Designing a minibinder against HutX

How can a small helical protein grip a surface that mixes greasy side chains with charges and exposed backbone? Covering nonpolar groups is usually favorable, but polar groups that lose their water need new partners. The target posing this problem is HutX, a heme utilization carrier protein from Desulfovibrionaceae.

Target sequence: MTASCCQTTETLGESIAEALREKKPVMLASLAERFGVSELEVARALPDEARAFAGKDAFDTVWQALASWENATFIMAHLGSVIEIKGKIPEGRHGHGYFNLSGGSGLGGHLKIDDLGHICFLSLPFMGLESHSVQFFNAAGTVLFSVYVGRENRQLIPAARESFFALREAVGTKDPS

Starting binder: QDAAEKRFEQALKENSDILDEEMAKRLRKDFEEFKRDFGGSKNDKLLEKFVAELIFFARHILN

Here is the predicted structure of the unmutated complex.
Amino acid sequence: MTASCCQTTETLGESIAEALREKKPVMLASLAERFGVSELEVARALPDEARAFAGKDAFDTVWQALASWENATFIMAHLGSVIEIKGKIPEGRHGHGYFNLSGGSGLGGHLKIDDLGHICFLSLPFMGLESHSVQFFNAAGTVLFSVYVGRENRQLIPAARESFFALREAVGTKDPS
Amino acid sequence: QDAAEKRFEQALKENSDILDEEMAKRLRKDFEEFKRDFGGSKNDKLLEKFVAELIFFARHILN
Repeated sequence: MTASCCQTTETLGESIAEALREKKPVMLASLAERFGVSELEVARALPDEARAFAGKDAFDTVWQALASWENATFIMAHLGSVIEIKGKIPEGRHGHGYFNLSGGSGLGGHLKIDDLGHICFLSLPFMGLESHSVQFFNAAGTVLFSVYVGRENRQLIPAARESFFALREAVGTKDPS
Repeated sequence: QDAAEKRFEQALKENSDILDEEMAKRLRKDFEEFKRDFGGSKNDKLLEKFVAELIFFARHILN
């Protein structure tokens, strides 16, 4: 299937490199739509310093770290809506293809992760400001949901930032193939 | 005339309490450049997606 809505002479990689050089936004969903590729393919095309990958078997280790952060932003896109919840990330339990979130934090429910295929640690600045997130992809390379390192007074919370990097070092790789 | 532009302008207005003048100017520049380069009737879906992501990131970073 060819991408009928995007017209560009540059490759995805060239477009990313140009945007980073010019400090323009590099955003997964827009680039995926523009180039007719998956969001995971966009993440793979990022420079090494902007991303690292883990397999689905790292989910529990990753989520345990997220749940230790004082504050984060949970993002889920659904049929054109974007739901954003700022606060504590709850712990959860596996059951029947879902990760069932415990109550008491504002974010709750059941994350459908039976098709989880990839996890990515993203470090992409926005408007010159440092930003870090963990992106969870299904096997097809579509983002299921994501968790961003939280902020207070526009500054990344230091403990969460350090936890993000420690987590990436512990479970991340440069090429998830 | 253009749904993505109306949505962008509305989003700037709705977030005026967290967007200072400098940041609103930078967002508008990014939107206008993207629209110039990739806008058009057959690119409406792309432009809508760009606006949604741009506003999300602005809210996340600044709020």

All structures here are computed, and each mutation's effect is judged from those models rather than measured. Each mutant is compared with the parent sequence, the best design up to that point.

Binder His60 hydrogen bonds to target Thr73 and rests against Tyr148. What does H60S do? Predicted affinity falls sharply. The model finds no reliable bound arrangement, so any explanation is tentative, but serine may be too small and polar to cover Tyr148.

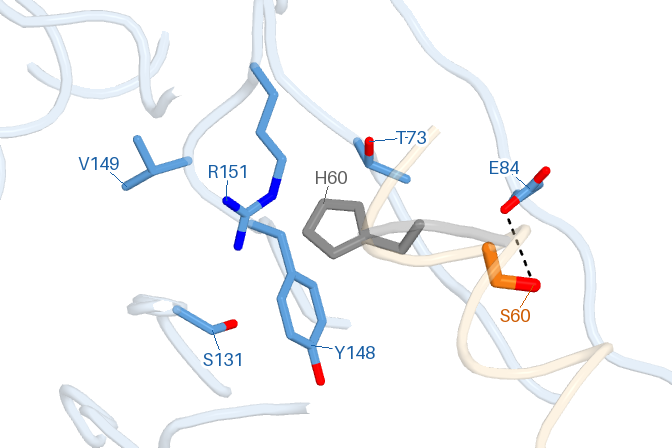
H60S near target Thr73 and Tyr148, with the old side chain gray, the new one orange and target residues blue. Dashes in these pictures mark polar contacts in a single prediction; the text goes by what most predictions agree on, which may be fewer bonds.

Binder Phe56 lies against target Ile75, Glu84 and Tyr148. How does F56T fare? It is predicted to improve binding and joins the parent sequence. Threonine touches Ile75, Val82 and Glu84, while binder Phe50 and Ala58 gain contacts and Arg59 loses its salt bridge. The smaller side chain may let the helix settle differently.

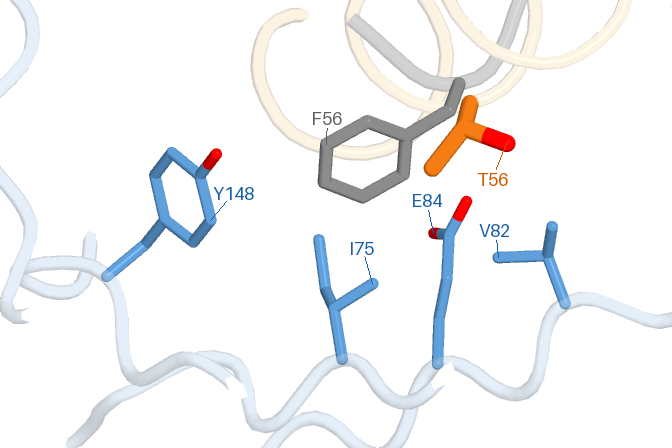
F56T with target Ile75, Val82, Glu84 and Tyr148.

Neither Ser41 nor Ala52 of the binder steadily touches the target. What comes of S41D/A52Q? The pair brings a predicted gain, and both are kept. Gln52 hydrogen bonds to the backbone of target Gly80 and packs against Val82, while Asp41 makes no lasting contact. Glutamine's reach is the likelier cause, though it is not tested alone.

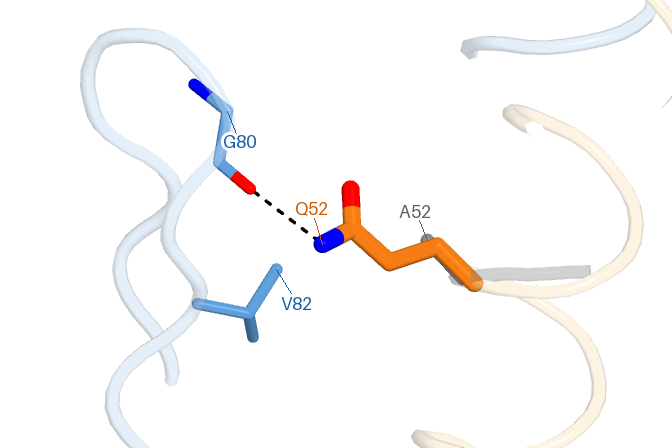
A52Q with target Gly80 and Val82.

Binder Glu53 touches target Met27 and hydrogen bonds to the Ala29 and Ser30 backbone and the Ser30 side chain. What follows from E53T? It is expected to reduce affinity greatly. Threonine retains only the Met27 contact. A carboxylate suits the free backbone NH groups at the start of a helix, and threonine is probably too short and lacks the charge to replace it.

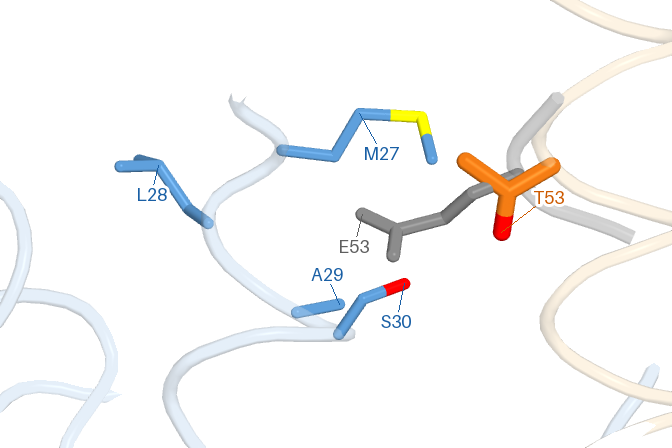
E53T with target Met27, Leu28, Ala29 and Ser30.

Binder Phe34 touches target Ser30, and Lys49 lies across target Ala29, Ser30 and Glu33. How does F34Y/K49R compare? Predicted affinity holds about level, so the parent sequence stays. Tyr34 only grazes target Ser30 and Arg34, and Arg49 keeps Ala29 and Ser30 but leaves Glu33. Both swaps largely preserve the chemistry, which may explain the tie.

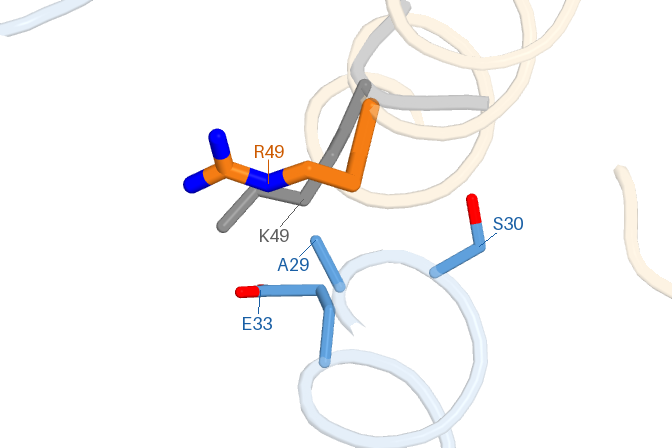
K49R with target Ala29, Ser30 and Glu33.

Binder Asp30 sits against target Pro25. What is the effect of D30Y? The mutant scores about level with the parent sequence and is set aside. The ring adds a contact with target Met127, but binder Leu54 loses Pro25, so the changes may cancel.

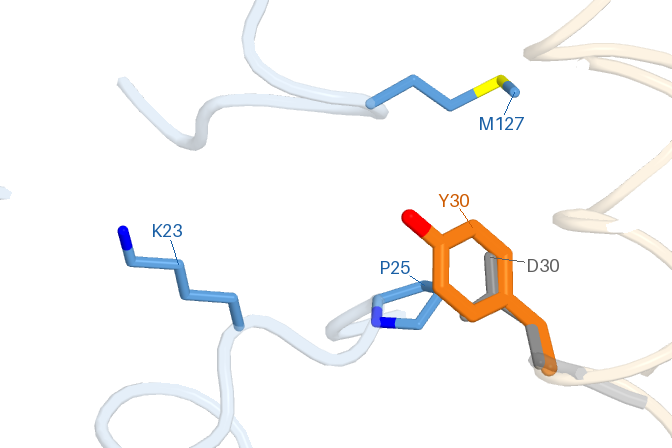
D30Y with target Lys23, Pro25 and Met127.

Binder Ala58 touches target Phe126. What happens with A58R? The predicted loss is large, and no dependable complex emerges. A long, charged side chain plausibly cannot fit where a methyl group meets an aromatic ring.

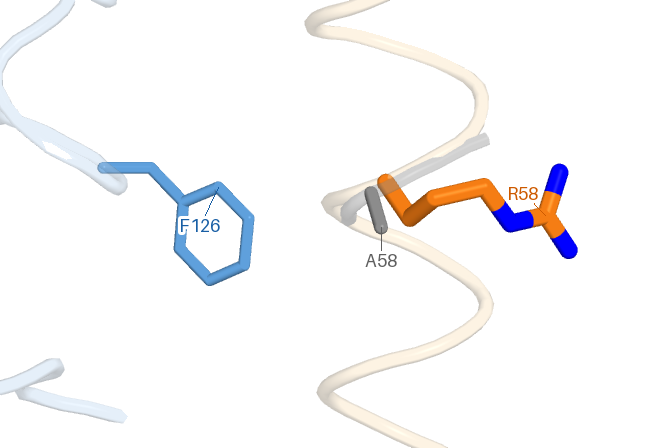
A58R with target Phe126.

Binder Phe57 contacts target Met27, Phe126 and Tyr148. Where does F57Q lead? It is expected to enhance affinity and is carried forward. Glutamine keeps those neighbors and adds a hydrogen bond to Tyr148. It seems long enough to preserve the packing while giving the tyrosine hydroxyl a partner.

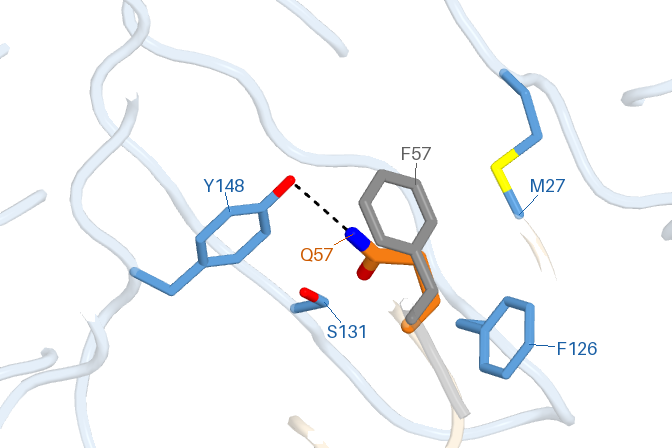
F57Q with target Met27, Phe126, Ser131 and Tyr148.

Binder Asp41, in a loop, has no persistent target contact. Does D41N matter? Predicted binding is essentially unchanged, and Asp41 stays. Asparagine finds no steady partner either, suggesting that the charge here contributes little.

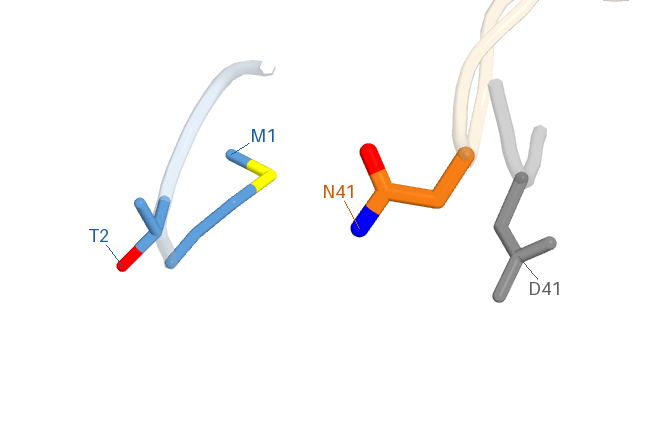
D41N with target Met1 and Thr2.

In the binder, Asp30 touches target Pro25, and Asn63 brushes target Lys86. Leu46 meets target Ser30, Glu33 and Arg34, while Lys49 meets Ala29, Ser30 and Glu33. What does D30Y/L46F/K49E/N63Q do? It scores far below the parent sequence. Tyr30 still touches Pro25, Gln63 only skims the target, and Phe46 loses Ser30. Glu49 sits close to target Glu33, making repulsion a likely contributor, although the combined mutations prevent assigning blame.

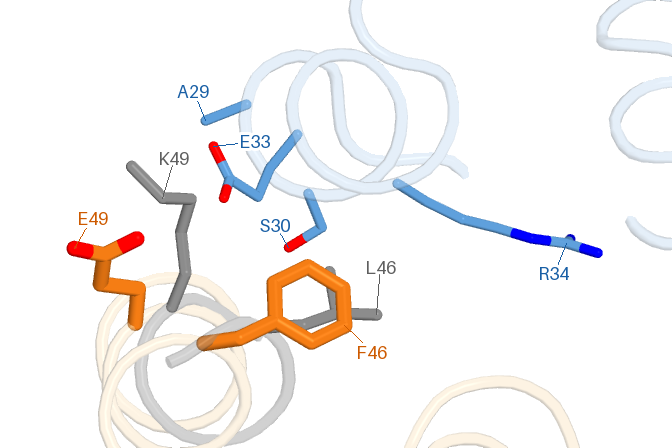
L46F and K49E with target Ala29, Ser30, Glu33 and Arg34.

Binder Leu46 packs against target Ser30, Glu33 and Arg34, and Glu53 hydrogen bonds to the backbone from target Leu28 to Ser30. How does L46Y/E53M turn out? It is predicted to impair binding severely. Tyr46 loses Ser30, and Met53 touches target Met27 and Ala29 without hydrogen bonding. Together with E53T, this suggests that packing cannot replace the carboxylate, though Tyr46 may share the cost.

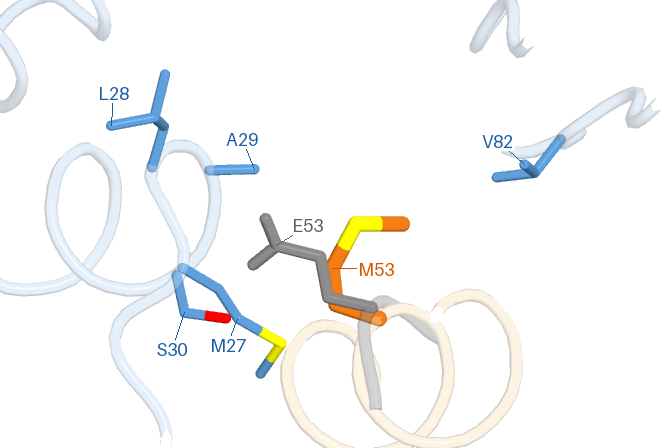
E53M with target Met27, Leu28, Ala29, Ser30 and Val82.

Binder Arg26 packs against target Met127 and bonds to its backbone, and Phe38 touches target Arg34 and Phe35. Binder Lys49 spans target Ala29, Ser30 and Glu33, while His60 contacts Thr73, Lys86 and Tyr148. What results from R26I/F38N/K49I/H60V? Predicted affinity rises, and all four enter the parent sequence. Ile26 keeps Met127, Asn38 hydrogen bonds to Arg34, Ile49 touches Ala29 and Glu33, and Val60 packs against Ile75 and Tyr148. No single mutation can be credited, but the Thr73 hydrogen bond appears dispensable here. Valine may supply nonpolar cover that serine could not.

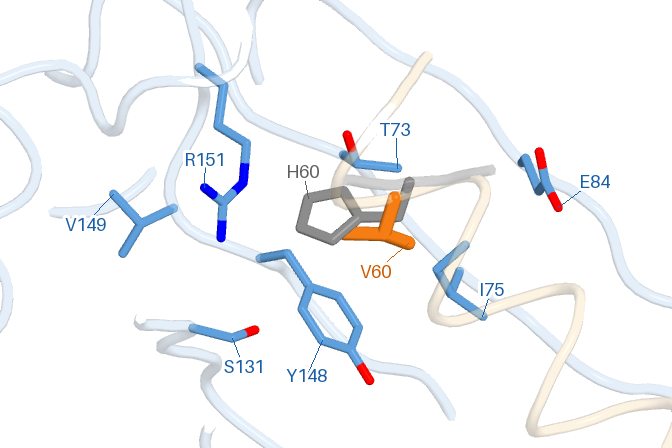
H60V with target Thr73, Ile75, Glu84 and Tyr148.

Binder Asp30 still rests on target Pro25. How does D30Y behave in this parent sequence? Expected affinity hardly moves, and Asp30 remains. Tyrosine adds packing with target Phe126 and Met127 and a hydrogen bond to the Met127 backbone. Perhaps offsetting this, binder Glu33 loses its salt bridge to target Lys24, and binder Leu54 loses Pro25.

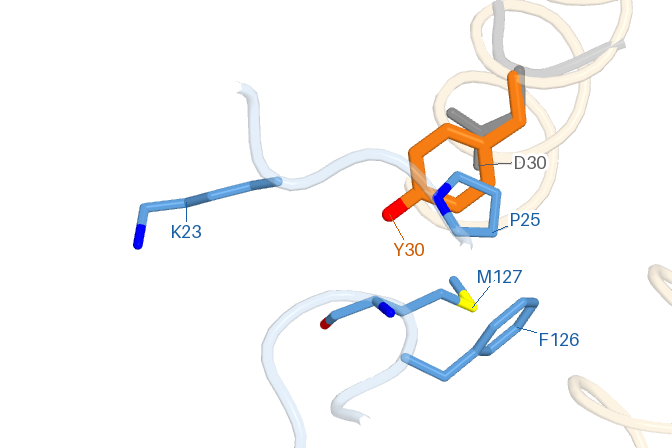
D30Y with target Lys23, Pro25, Phe126 and Met127.

Binder Met23 packs against target Met127. What about M23E? There is no clear predicted gain or loss, and it is not adopted. Glutamate keeps Met127 and forms a salt bridge with target Arg154, which may only repay the cost of shedding water.

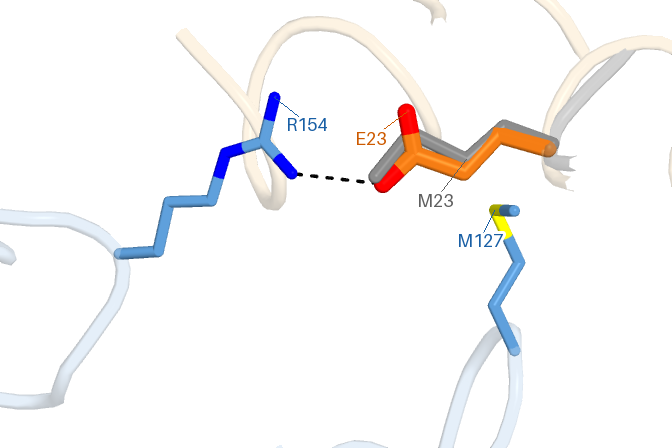
M23E with target Met127 and Arg154.

Binder Val51 has no steady contact with the target. What does V51A change? The mutant scores much like the parent sequence, which stands. Alanine also stays off the interface, probably explaining the indifference.

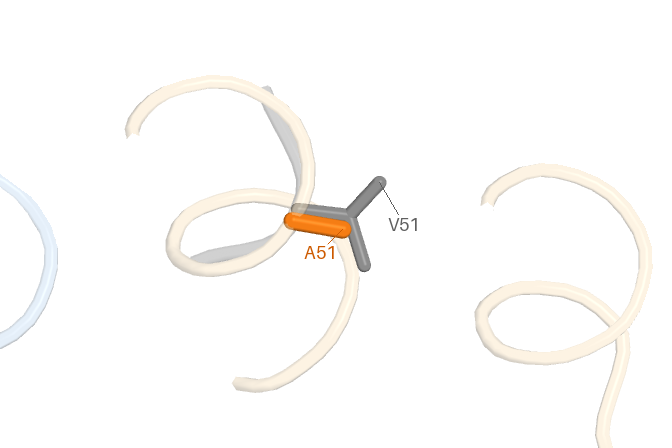
V51A, with no target residue near enough to be drawn.

Binder Ile61 nestles against target Phe126, Leu129 and Arg151. How does I61V do? Predicted affinity is about the same, so Ile61 is retained. Valine reaches the same residues, suggesting that the extra carbon adds little.

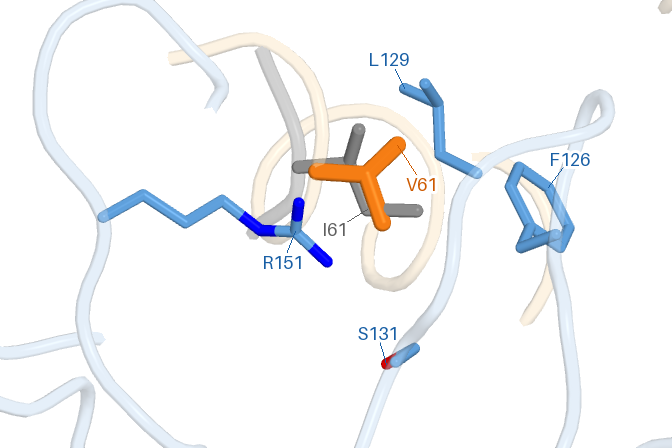
I61V with target Phe126, Leu129, Ser131 and Arg151.

The best design carries R26I/F38N/S41D/K49I/A52Q/F56T/F57Q/H60V. It scores far above the starting binder, and its interface is modelled with confidence.

Final binder: QDAAEKRFEQALKENSDILDEEMAKILRKDFEEFKRDNGGDKNDKLLEIFVQELITQARVILN

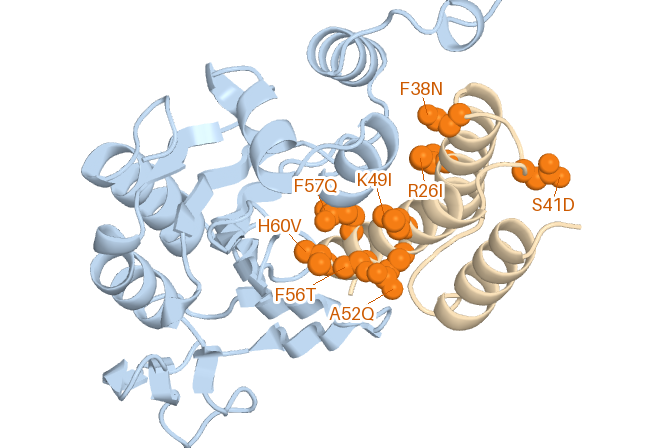
The final complex, with the target pale blue, the binder pale orange and side chains that differ from the start as orange spheres.

The predictions favor a binder whose third helix carries most of the interface, with Glu53 hydrogen bonded to target Leu28 through Ser30. Nonpolar binder residues at 27, 50, 54 and 61 cover the patch formed by target Pro25, Met27, Phe126, Met127 and Leu129. Glutamines at binder positions 52 and 57 combine packing with hydrogen bonds to target Gly80 and Tyr148, and compact, branched Thr56 and Val60 fit against target Ile75.

The same predictions argue against removing the carboxylate at binder position 53, or placing serine at 60 or arginine at 58. Less certainly, they disfavor an acid at 49, beside target Glu33, and aromatic rings at 46. Extra contacts from Tyr30 or Glu23 of the binder bring no predicted benefit.